Nanobody substitutions against a Deinococcus DUF3006 protein

The site on this DUF3006 domain-containing protein from Deinococcus mixes greasy and charged side chains across strands, loops and a stretch of helix. A nanobody has to cover the nonpolar surface without stranding polar groups away from water. Nothing here has been made or assayed, and all structures and binding effects are computed.

Target: MADRFVIERFEEDLVVIEWHDRSLDLPRVWLPQAAQEGDHLKVIAKDGHVTFEIDAAATQQALQANQQALNALNAKDDGGDLDL

Starting nanobody: QVQLVESGGGLVQPGGSLRLSCAASGSTSKFNAMGWYRQAPGKQRELVAHIILGIITDYADSVKGRFTISRDNAKNTVYLQMNSLKPEDTAVYYCNEADLEGEDDGTVAFGPDGSWGQGTQVTVSS

In silico complex, binder last:
């Protein structure tokens, strides 16, 4: 049962993670070195171990959703009514 | 170190419910897991459920759908709600707290210096 976590920001030795409306601090060294602000993480627990992985699909979906929202705002700023 | 005190065990009929509590005294580690293990007579202690970093839950297959682990951060207490109890759930239930530690391979493991409660007996019998 893995929940999604989103990296909000890095603070020295810690990473601030958003989960729902809560904030969680994790040691930076627990995450893949490639992890970046805005990445979605999977958390997997089994056999006495926990793994944090970048969820590339969820990360891309969030980036695409953000771009679509920005495009919609720009379309309205052109003075057009798109029947939204 | 944390001290752990379990409560809520008892005798219950098959199909019944119990709620176990594990009160932690003092501060828990910021990066820890708390959970429940059980040991039936003549058997090895086995994992029942973990709650990791206070939010991520993991269950043994034998209890999925019947047991729920939760945490009340304000009371520093972890609960195990046990529904649809079966005779094979009869065991001493132990609360556990363990720190999480990073490993060289990029994984995080439960540390060896965990704390254990005294145990609370759960007996499921008609």
């Amino acid at each position: 049962m893995a929940d999604r976590f989103v990296i909000e920001r890095f603070e020295e030795d810690l990473v601030v993670i958003e989960w729902h409306d809560r904030s969680l601090d994790l040691p930076r060294v627990w995450l893949p070195q490639a992890a970046q602000e805005g990445d979605h993480l999977k958390v997997i627990a089994k056999d006495g171990h926990v793994t944090f992985e970048i969820d590339a699909a969820a990360t891309q979906q969030a980036l695409q959703a953000n771009q679509q929202a920005l495009n919609a705002l720009n379309a309205k700023d052109d003075g057009g009514d798109l029947d939204l | 170190q944390v001290q752990l005190v379990e409560s809520g065990g008892g005798l219950v009929q098959p199909g019944g419910s119990l709620r176990l509590s594990c009160a932690a005294s003092g501060s828990t580690s910021k990066f820890n897991a708390m959970g429940w293990y059980r040991q039936a007579p003549g058997k090895q202690r086995e994992l029942v459920a973990h709650i990791i970093l206070g939010i991520i839950t993991d269950y043994a297959d034998s209890v999925k759908g019947r047991f729920t682990i939760s945490r009340d951060n304000a009371k520093n207490t972890v609960y195990l709600q046990m529904n649809s109890l079966k005779p094979e759930d009869t065991a001493v239930y132990y609360c556990n707290e363990a720190d999480l530690e990073g490993e060289d391979d990029g994984t995080v493991a439960f540390g060896p210096d965990g704390s254990w409660g005294q145990g609370t007996q759960v007996t499921v019998s008609s």

Numbering runs sequentially along each chain, without an antibody scheme. Residues belong to the binder unless labelled as the target's. Each mutant is built on the baseline, the best design so far.

The first mutant is I52R+T107S. In CDR2, I52 rests against target V50, while T107 in CDR3 grazes target H49, V50 and T51. Under this pair, interaction is predicted to be disfavoured, and the baseline stays. No reliable pose emerges. A charge beside valine is a plausible cause, though T107S may contribute.

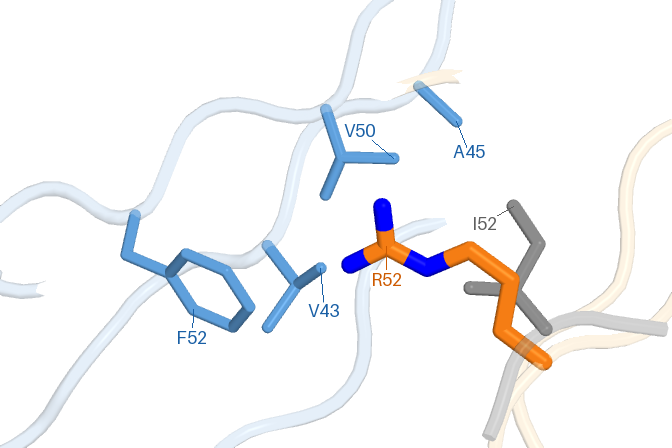
I52R overlaid on the earlier pose near target V43, A45, V50 and F52, with the old side chain gray, the new one orange and target residues blue. Each close-up shows one of several predicted models, with close polar atoms joined by dashes; the description keeps to bonds found in a majority of the models.

F31I+E103M alters CDR1's F31, which lies against target D25, L26, P27 and W30, and CDR3's E103, which brushes target H49. Placed in the baseline, it leaves predicted binding about where it was and is not kept. I31 holds only target L26 and W30, M103 finds no lasting partner, and K30 loses its salt bridge to target D25. New L53 contacts with target F5 and F52 may compensate.

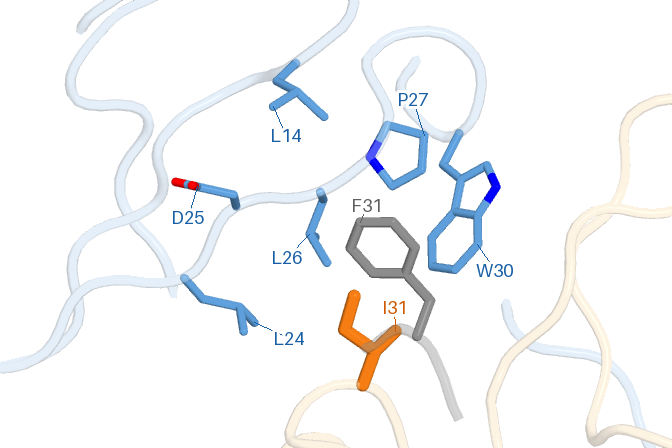
F31I with target L24, D25, L26, P27 and W30.

Next is Y59F+E101G+F110Y. Y59 has no regular partner, E101 skims target W30, and F110 sits against target G48. Predicted call: little change, same baseline. Y110 adds a backbone hydrogen bond to target G48 and reaches target H49 and V50, so extra contacts alone need not bring a gain.

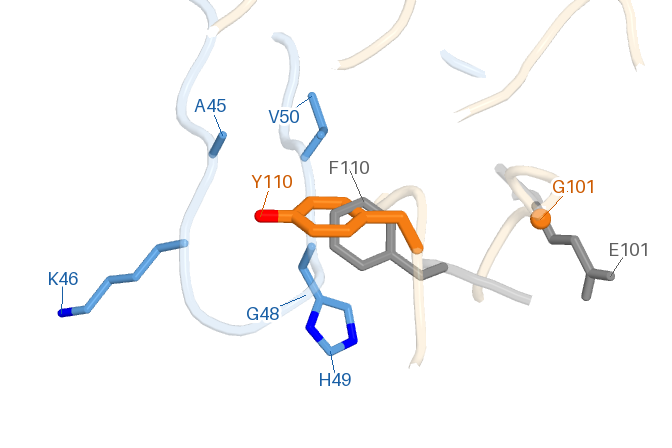
F110Y and E101G with target G48, H49 and V50.

In I56S+L100T+G102D, the original I56 contacts target F5 and V43, L100 leans on target W30, and G102 just reaches that ring. Binding drops, per the model, and the mutant is set aside. Its placement is uncertain. Making two greasy contacts polar probably costs burial, but the substitutions cannot be separated.

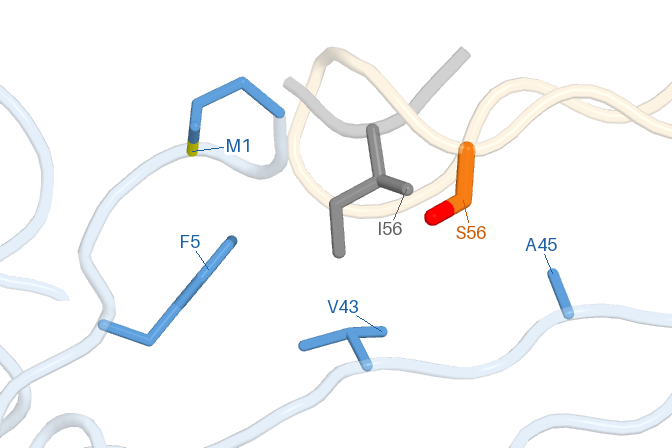
I56S with target M1, F5, V43 and A45.

I52R+L53H replaces the CDR2 residues touching target V50 and L26, respectively. The result is a looser predicted binder than the baseline, which stands. Again the pose is unresolved. Both I52R mutants fare poorly, consistent with a nonpolar preference here, although neither isolates it.

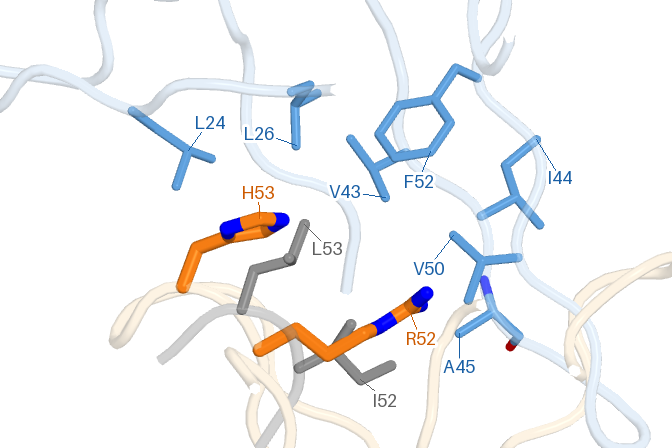
L53H and I52R overlaid on the earlier pose near target L24, L26, V50 and F52.

I55V+V108I changes I55, against target F5 and W19, and V108, which touches target W30, V50 and F52 and pairs its backbone with target V50. Under this mutant, predicted interaction is essentially unaffected, and the baseline holds. Those contacts survive, and V55 adds target L24. Both positions seem to tolerate small aliphatic changes.

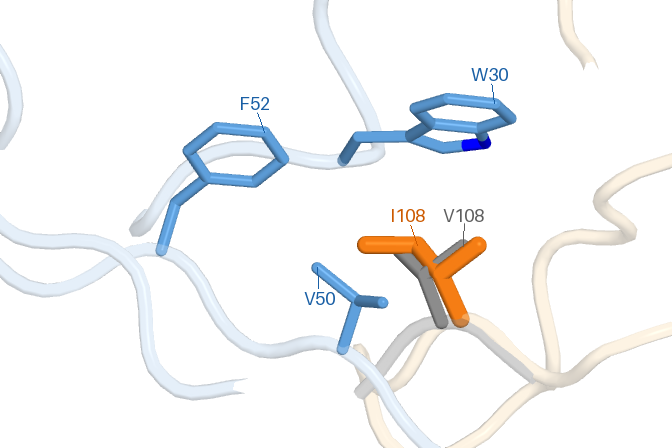
V108I with target W30, V50 and F52.

E103Y+A109H concerns target H49, which E103 brushes and A109 rests against. In the baseline, the pair leaves modelled binding roughly unchanged and is dropped. H109 hydrogen-bonds to that histidine, but Y103 has no steady partner and F31 loses target L26, perhaps cancelling any benefit.

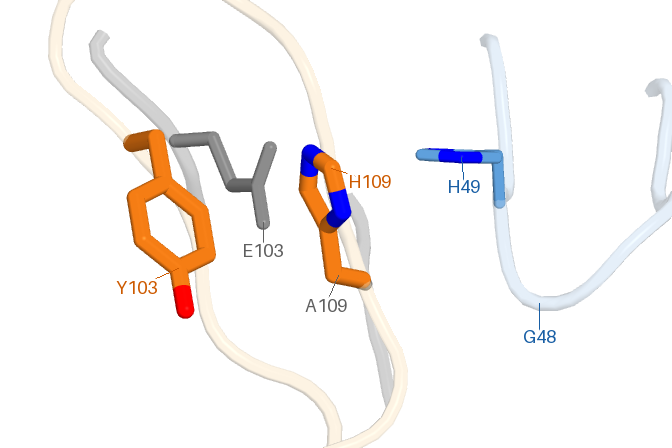
A109H and E103Y with target G48 and H49.

D58N+E101Q neutralizes acids that graze target A45 and W30, respectively. Predicted call: no real effect, so neither is retained. The amides remain just as peripheral, suggesting these charges do little in this pose.

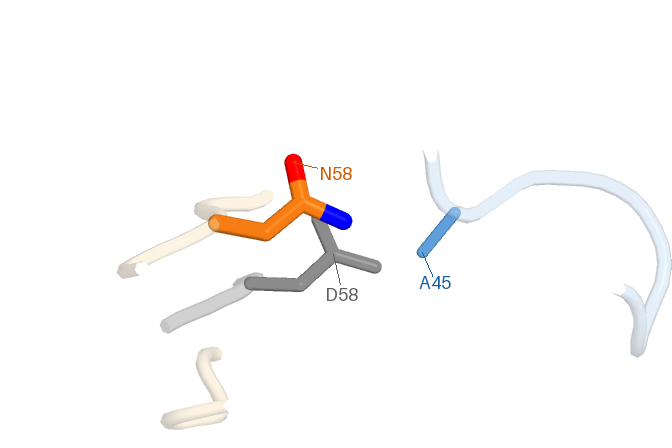
D58N with target A45.

I56N+E101D changes the isoleucine against target F5 and V43 and the glutamate skimming target W30. Modelled binding falls, and the baseline remains. There is no dependable pose. Since position 101 has tolerated glycine and glutamine, the polar residue at 56 is the likelier cause.

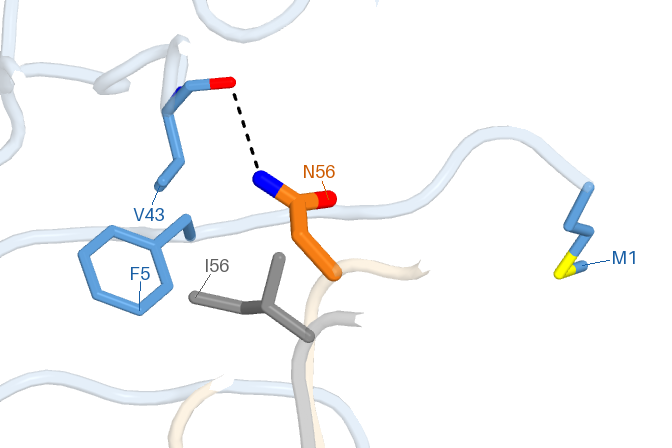
I56N with target M1, F5 and V43.

L53H+G102A+G106P replaces the leucine on target L26 and two glycines near target W30. This is a weaker predicted binder and goes no further. The complex cannot be placed with confidence. Histidine may suit the greasy patch poorly, or the loop may need glycine's flexibility.

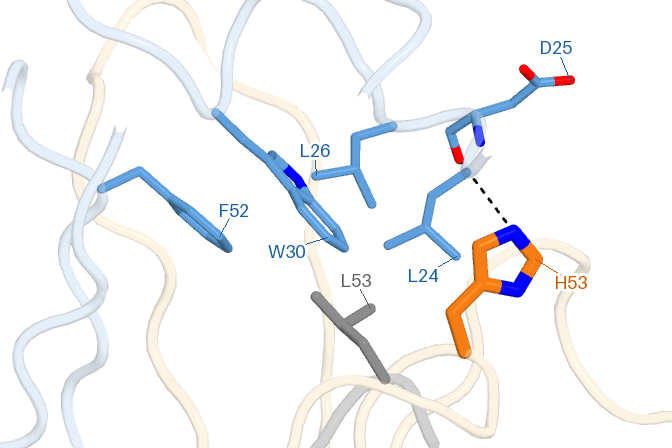
L53H with target L24, L26, W30 and F52.

E103V+F110I changes the CDR3 residues brushing target H49 and resting on target G48. Under this pair, predicted interaction is strongly favoured, and it becomes the baseline. V103 stays marginal, while I110 keeps its contact and pairs its backbone with target G48. Elsewhere, D58 hydrogen-bonds to the backbone of target D47, and D105 to that of target Q33 while touching target P32. The K30 salt bridge disappears. Y110 made the same backbone bond without benefit, so the gain may reflect wider reseating, perhaps helped by strand-favouring, beta-branched side chains.

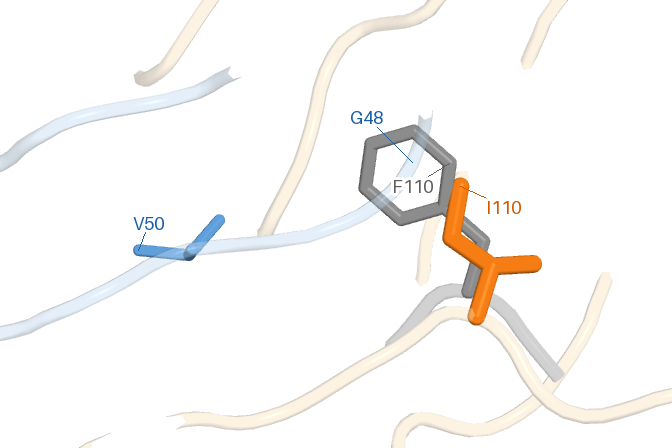
F110I with target G48 and V50.

G106A+V108I+I110G alters residues whose backbones now pair with target F52, V50 and G48, respectively. Placed in the baseline, it sharply weakens predicted binding and is discarded. No trustworthy pose remains. V108I was tolerated earlier, which points toward the added methyl at 106 or the flexibility at 110 upsetting the strand pairing.

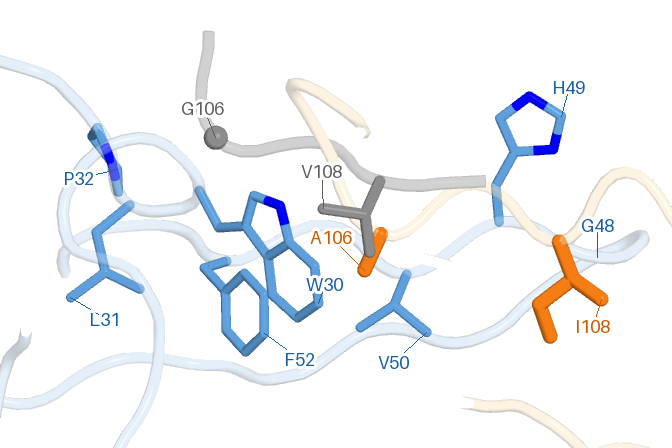
V108I and G106A overlaid on the earlier pose near target W30, V50 and F52.

In F31Y+T57L, the original F31 touches target P27 and W30, and T57 grazes target A45. Predicted call: enhanced binding, and both carry forward. Y31 adds target L26 and a hydrogen bond to the backbone of target D25, while L57 stays peripheral. The K30 salt bridge returns, and target K46 gains a backbone hydrogen bond from D58 and a salt bridge from D61. Tyrosine plausibly suits this mixed edge, though credit is shared.

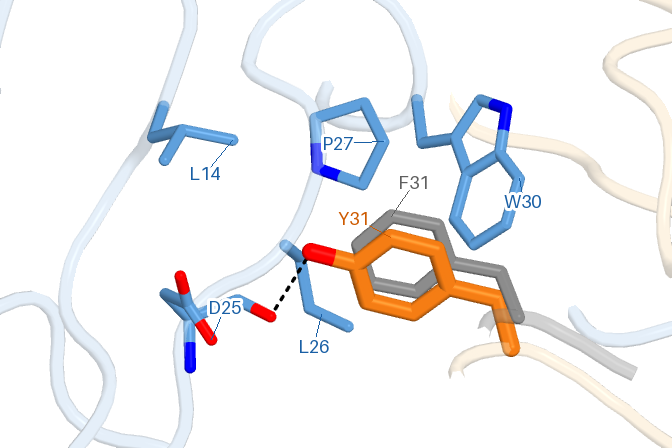
F31Y with target D25, L26, P27 and W30.

L53W+I110V changes the leucine on target L26 and the isoleucine paired with target G48. Binding holds about steady, per the model, and so does the baseline. W53 spreads across target F5, L24, L26, W30 and F52, and V110 keeps the backbone bond. Loss of the K30 and D61 salt bridges may offset the extra burial.

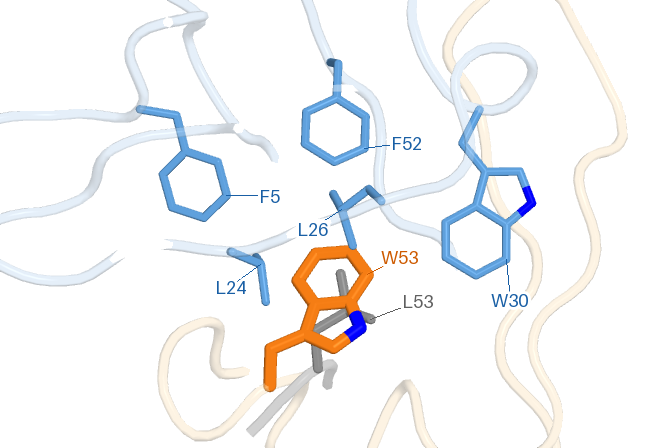
L53W with target F5, L24, L26, W30 and F52.

D58L+I110S replaces D58, now hydrogen-bonded to the backbone of target K46, D47 and G48, and I110, also bonded to target G48. The mutant is a far looser predicted binder and is not adopted. The pose shifts: L58 meets target V43, S110 only skims target H49, and framework Y37 meets the target's K46 to G48 loop. Losing both attachments to that loop probably explains the move.

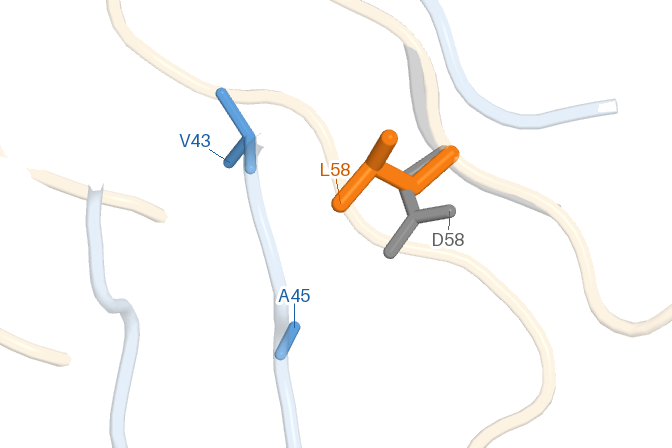
D58L with target V43 and A45, the old binder overlaid on the new pose.

D105L+V108P changes the aspartate engaging target P32 and Q33 and the valine on target W30 and V50. Under this mutant, predicted interaction is heavily disfavoured, leaving the baseline intact. L105 loses its partners, having no side-chain group for hydrogen bonding. P108 retains a backbone bond to target V50, but proline lacks an amide hydrogen and may strain the pairing.

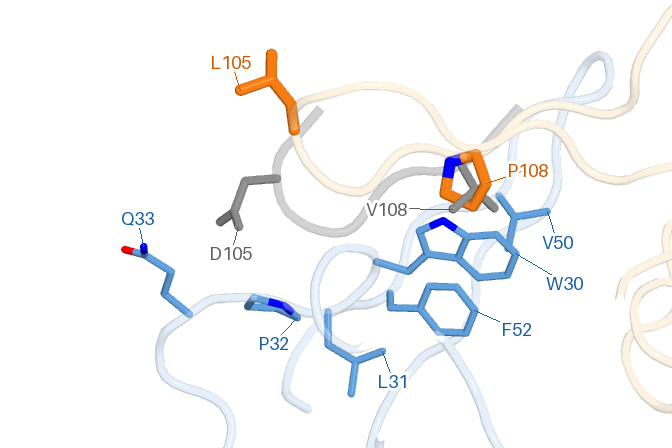
V108P and D105L with target W30, P32, Q33 and V50.

I55T+D58H alters I55, against target F5, W19 and L24, and the aspartate holding the target's K46 to G48 loop. In the baseline, it shifts predicted binding unfavourably and is left behind. T55 keeps only target W19, and H58 bonds to the backbone of target A45 instead. Reduced burial and a poorer loop fit could both matter.

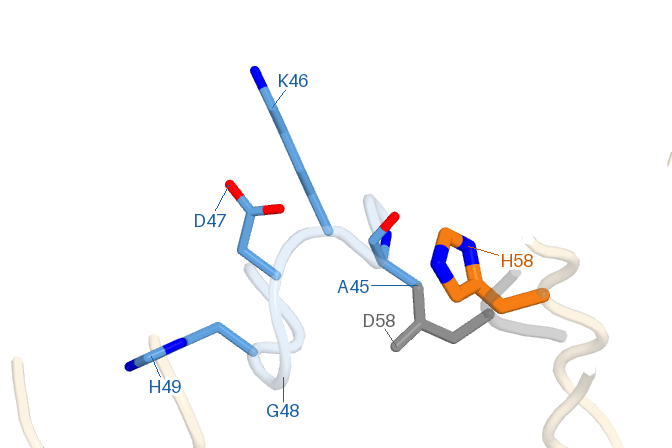
D58H with target A45, K46, D47 and G48.

D105S+G106A changes the neighbours bonded to the backbones of target Q33 and F52. Predicted call: greatly reduced binding, baseline unchanged. Both bonds vanish, and the new residues only brush the surface around target V29 and W30. This turn may need both the aspartate and glycine's backbone freedom.

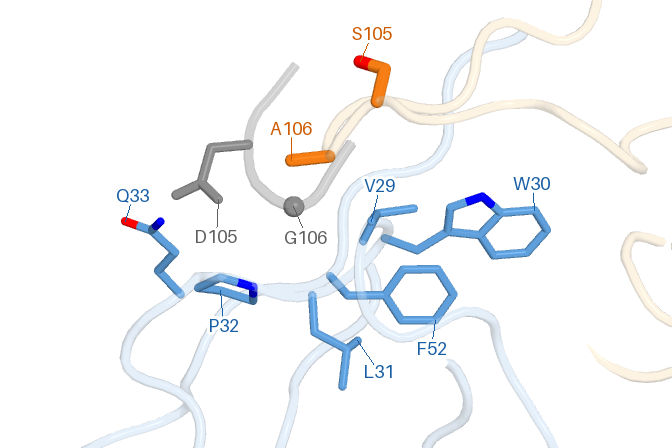
G106A and D105S with target V29, W30, P32, Q33 and F52.

D99P+G102P+G111K changes CDR3 residues with no steady partners, though G102 skims target W30. Binding rises, per the model, and this becomes the baseline. P102 rests on target V29, while P99 and K111 make no lasting contact. Y31 now hydrogen-bonds to the side chain of target D25, and I52 moves from target V50 to W30. The prolines may preorganize the loop, which contacts alone cannot show.

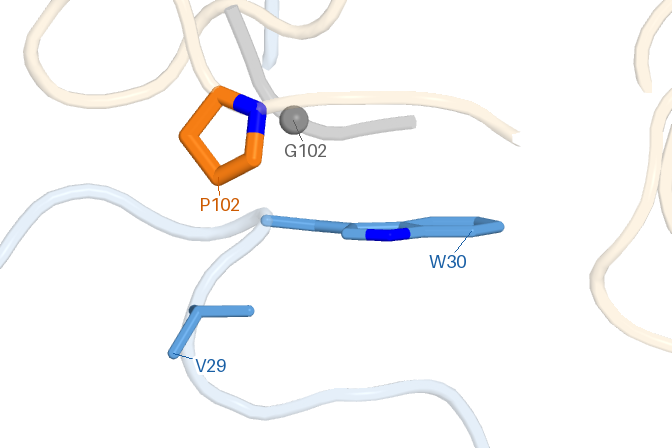
G102P with target V29 and W30.

That mutant is the best overall, carrying F31Y+T57L+D99P+G102P+E103V+F110I+G111K. Its modelled interface is confident, and its predicted binding is far better than the start's.

Final nanobody: QVQLVESGGGLVQPGGSLRLSCAASGSTSKYNAMGWYRQAPGKQRELVAHIILGIILDYADSVKGRFTISRDNAKNTVYLQMNSLKPEDTAVYYCNEAPLEPVDDGTVAIKPDGSWGQGTQVTVSS

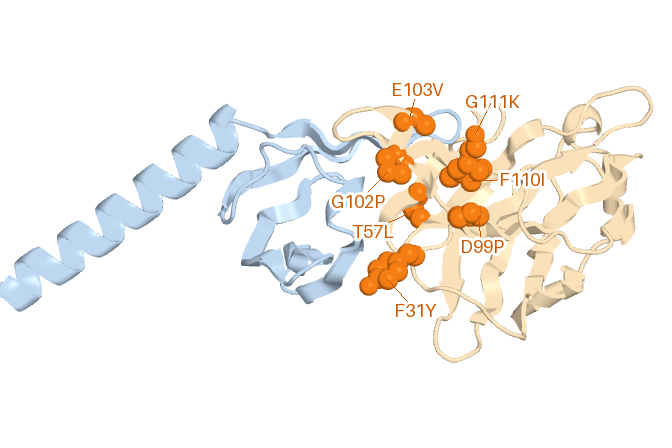
The final complex, with the target pale blue, the binder pale orange and side chains that differ from the start as orange spheres.

The predictions favour a CDR3 that pairs like a strand with target F52, V50 and G48, using glycine at 106 and beta-branched aliphatic residues at 108 and 110. They favour nonpolar side chains at 52, 53, 55, 56 and 100, covering target F5, W19, L26, W30 and V43. Around that patch, they favour tyrosine at 31 beside target D25, aspartate at 58 for the backbone of target D47 and G48, and aspartate at 105 for that of target Q33. Proline at 99 and 102 appears compatible, and the K30 salt bridge seems optional.

Since substitutions always come in groups, the cautions are inferences too. The predictions argue against polar or charged residues in the greasy patch, replacing G106 or either anchoring aspartate, proline at 108, and glycine or serine at 110.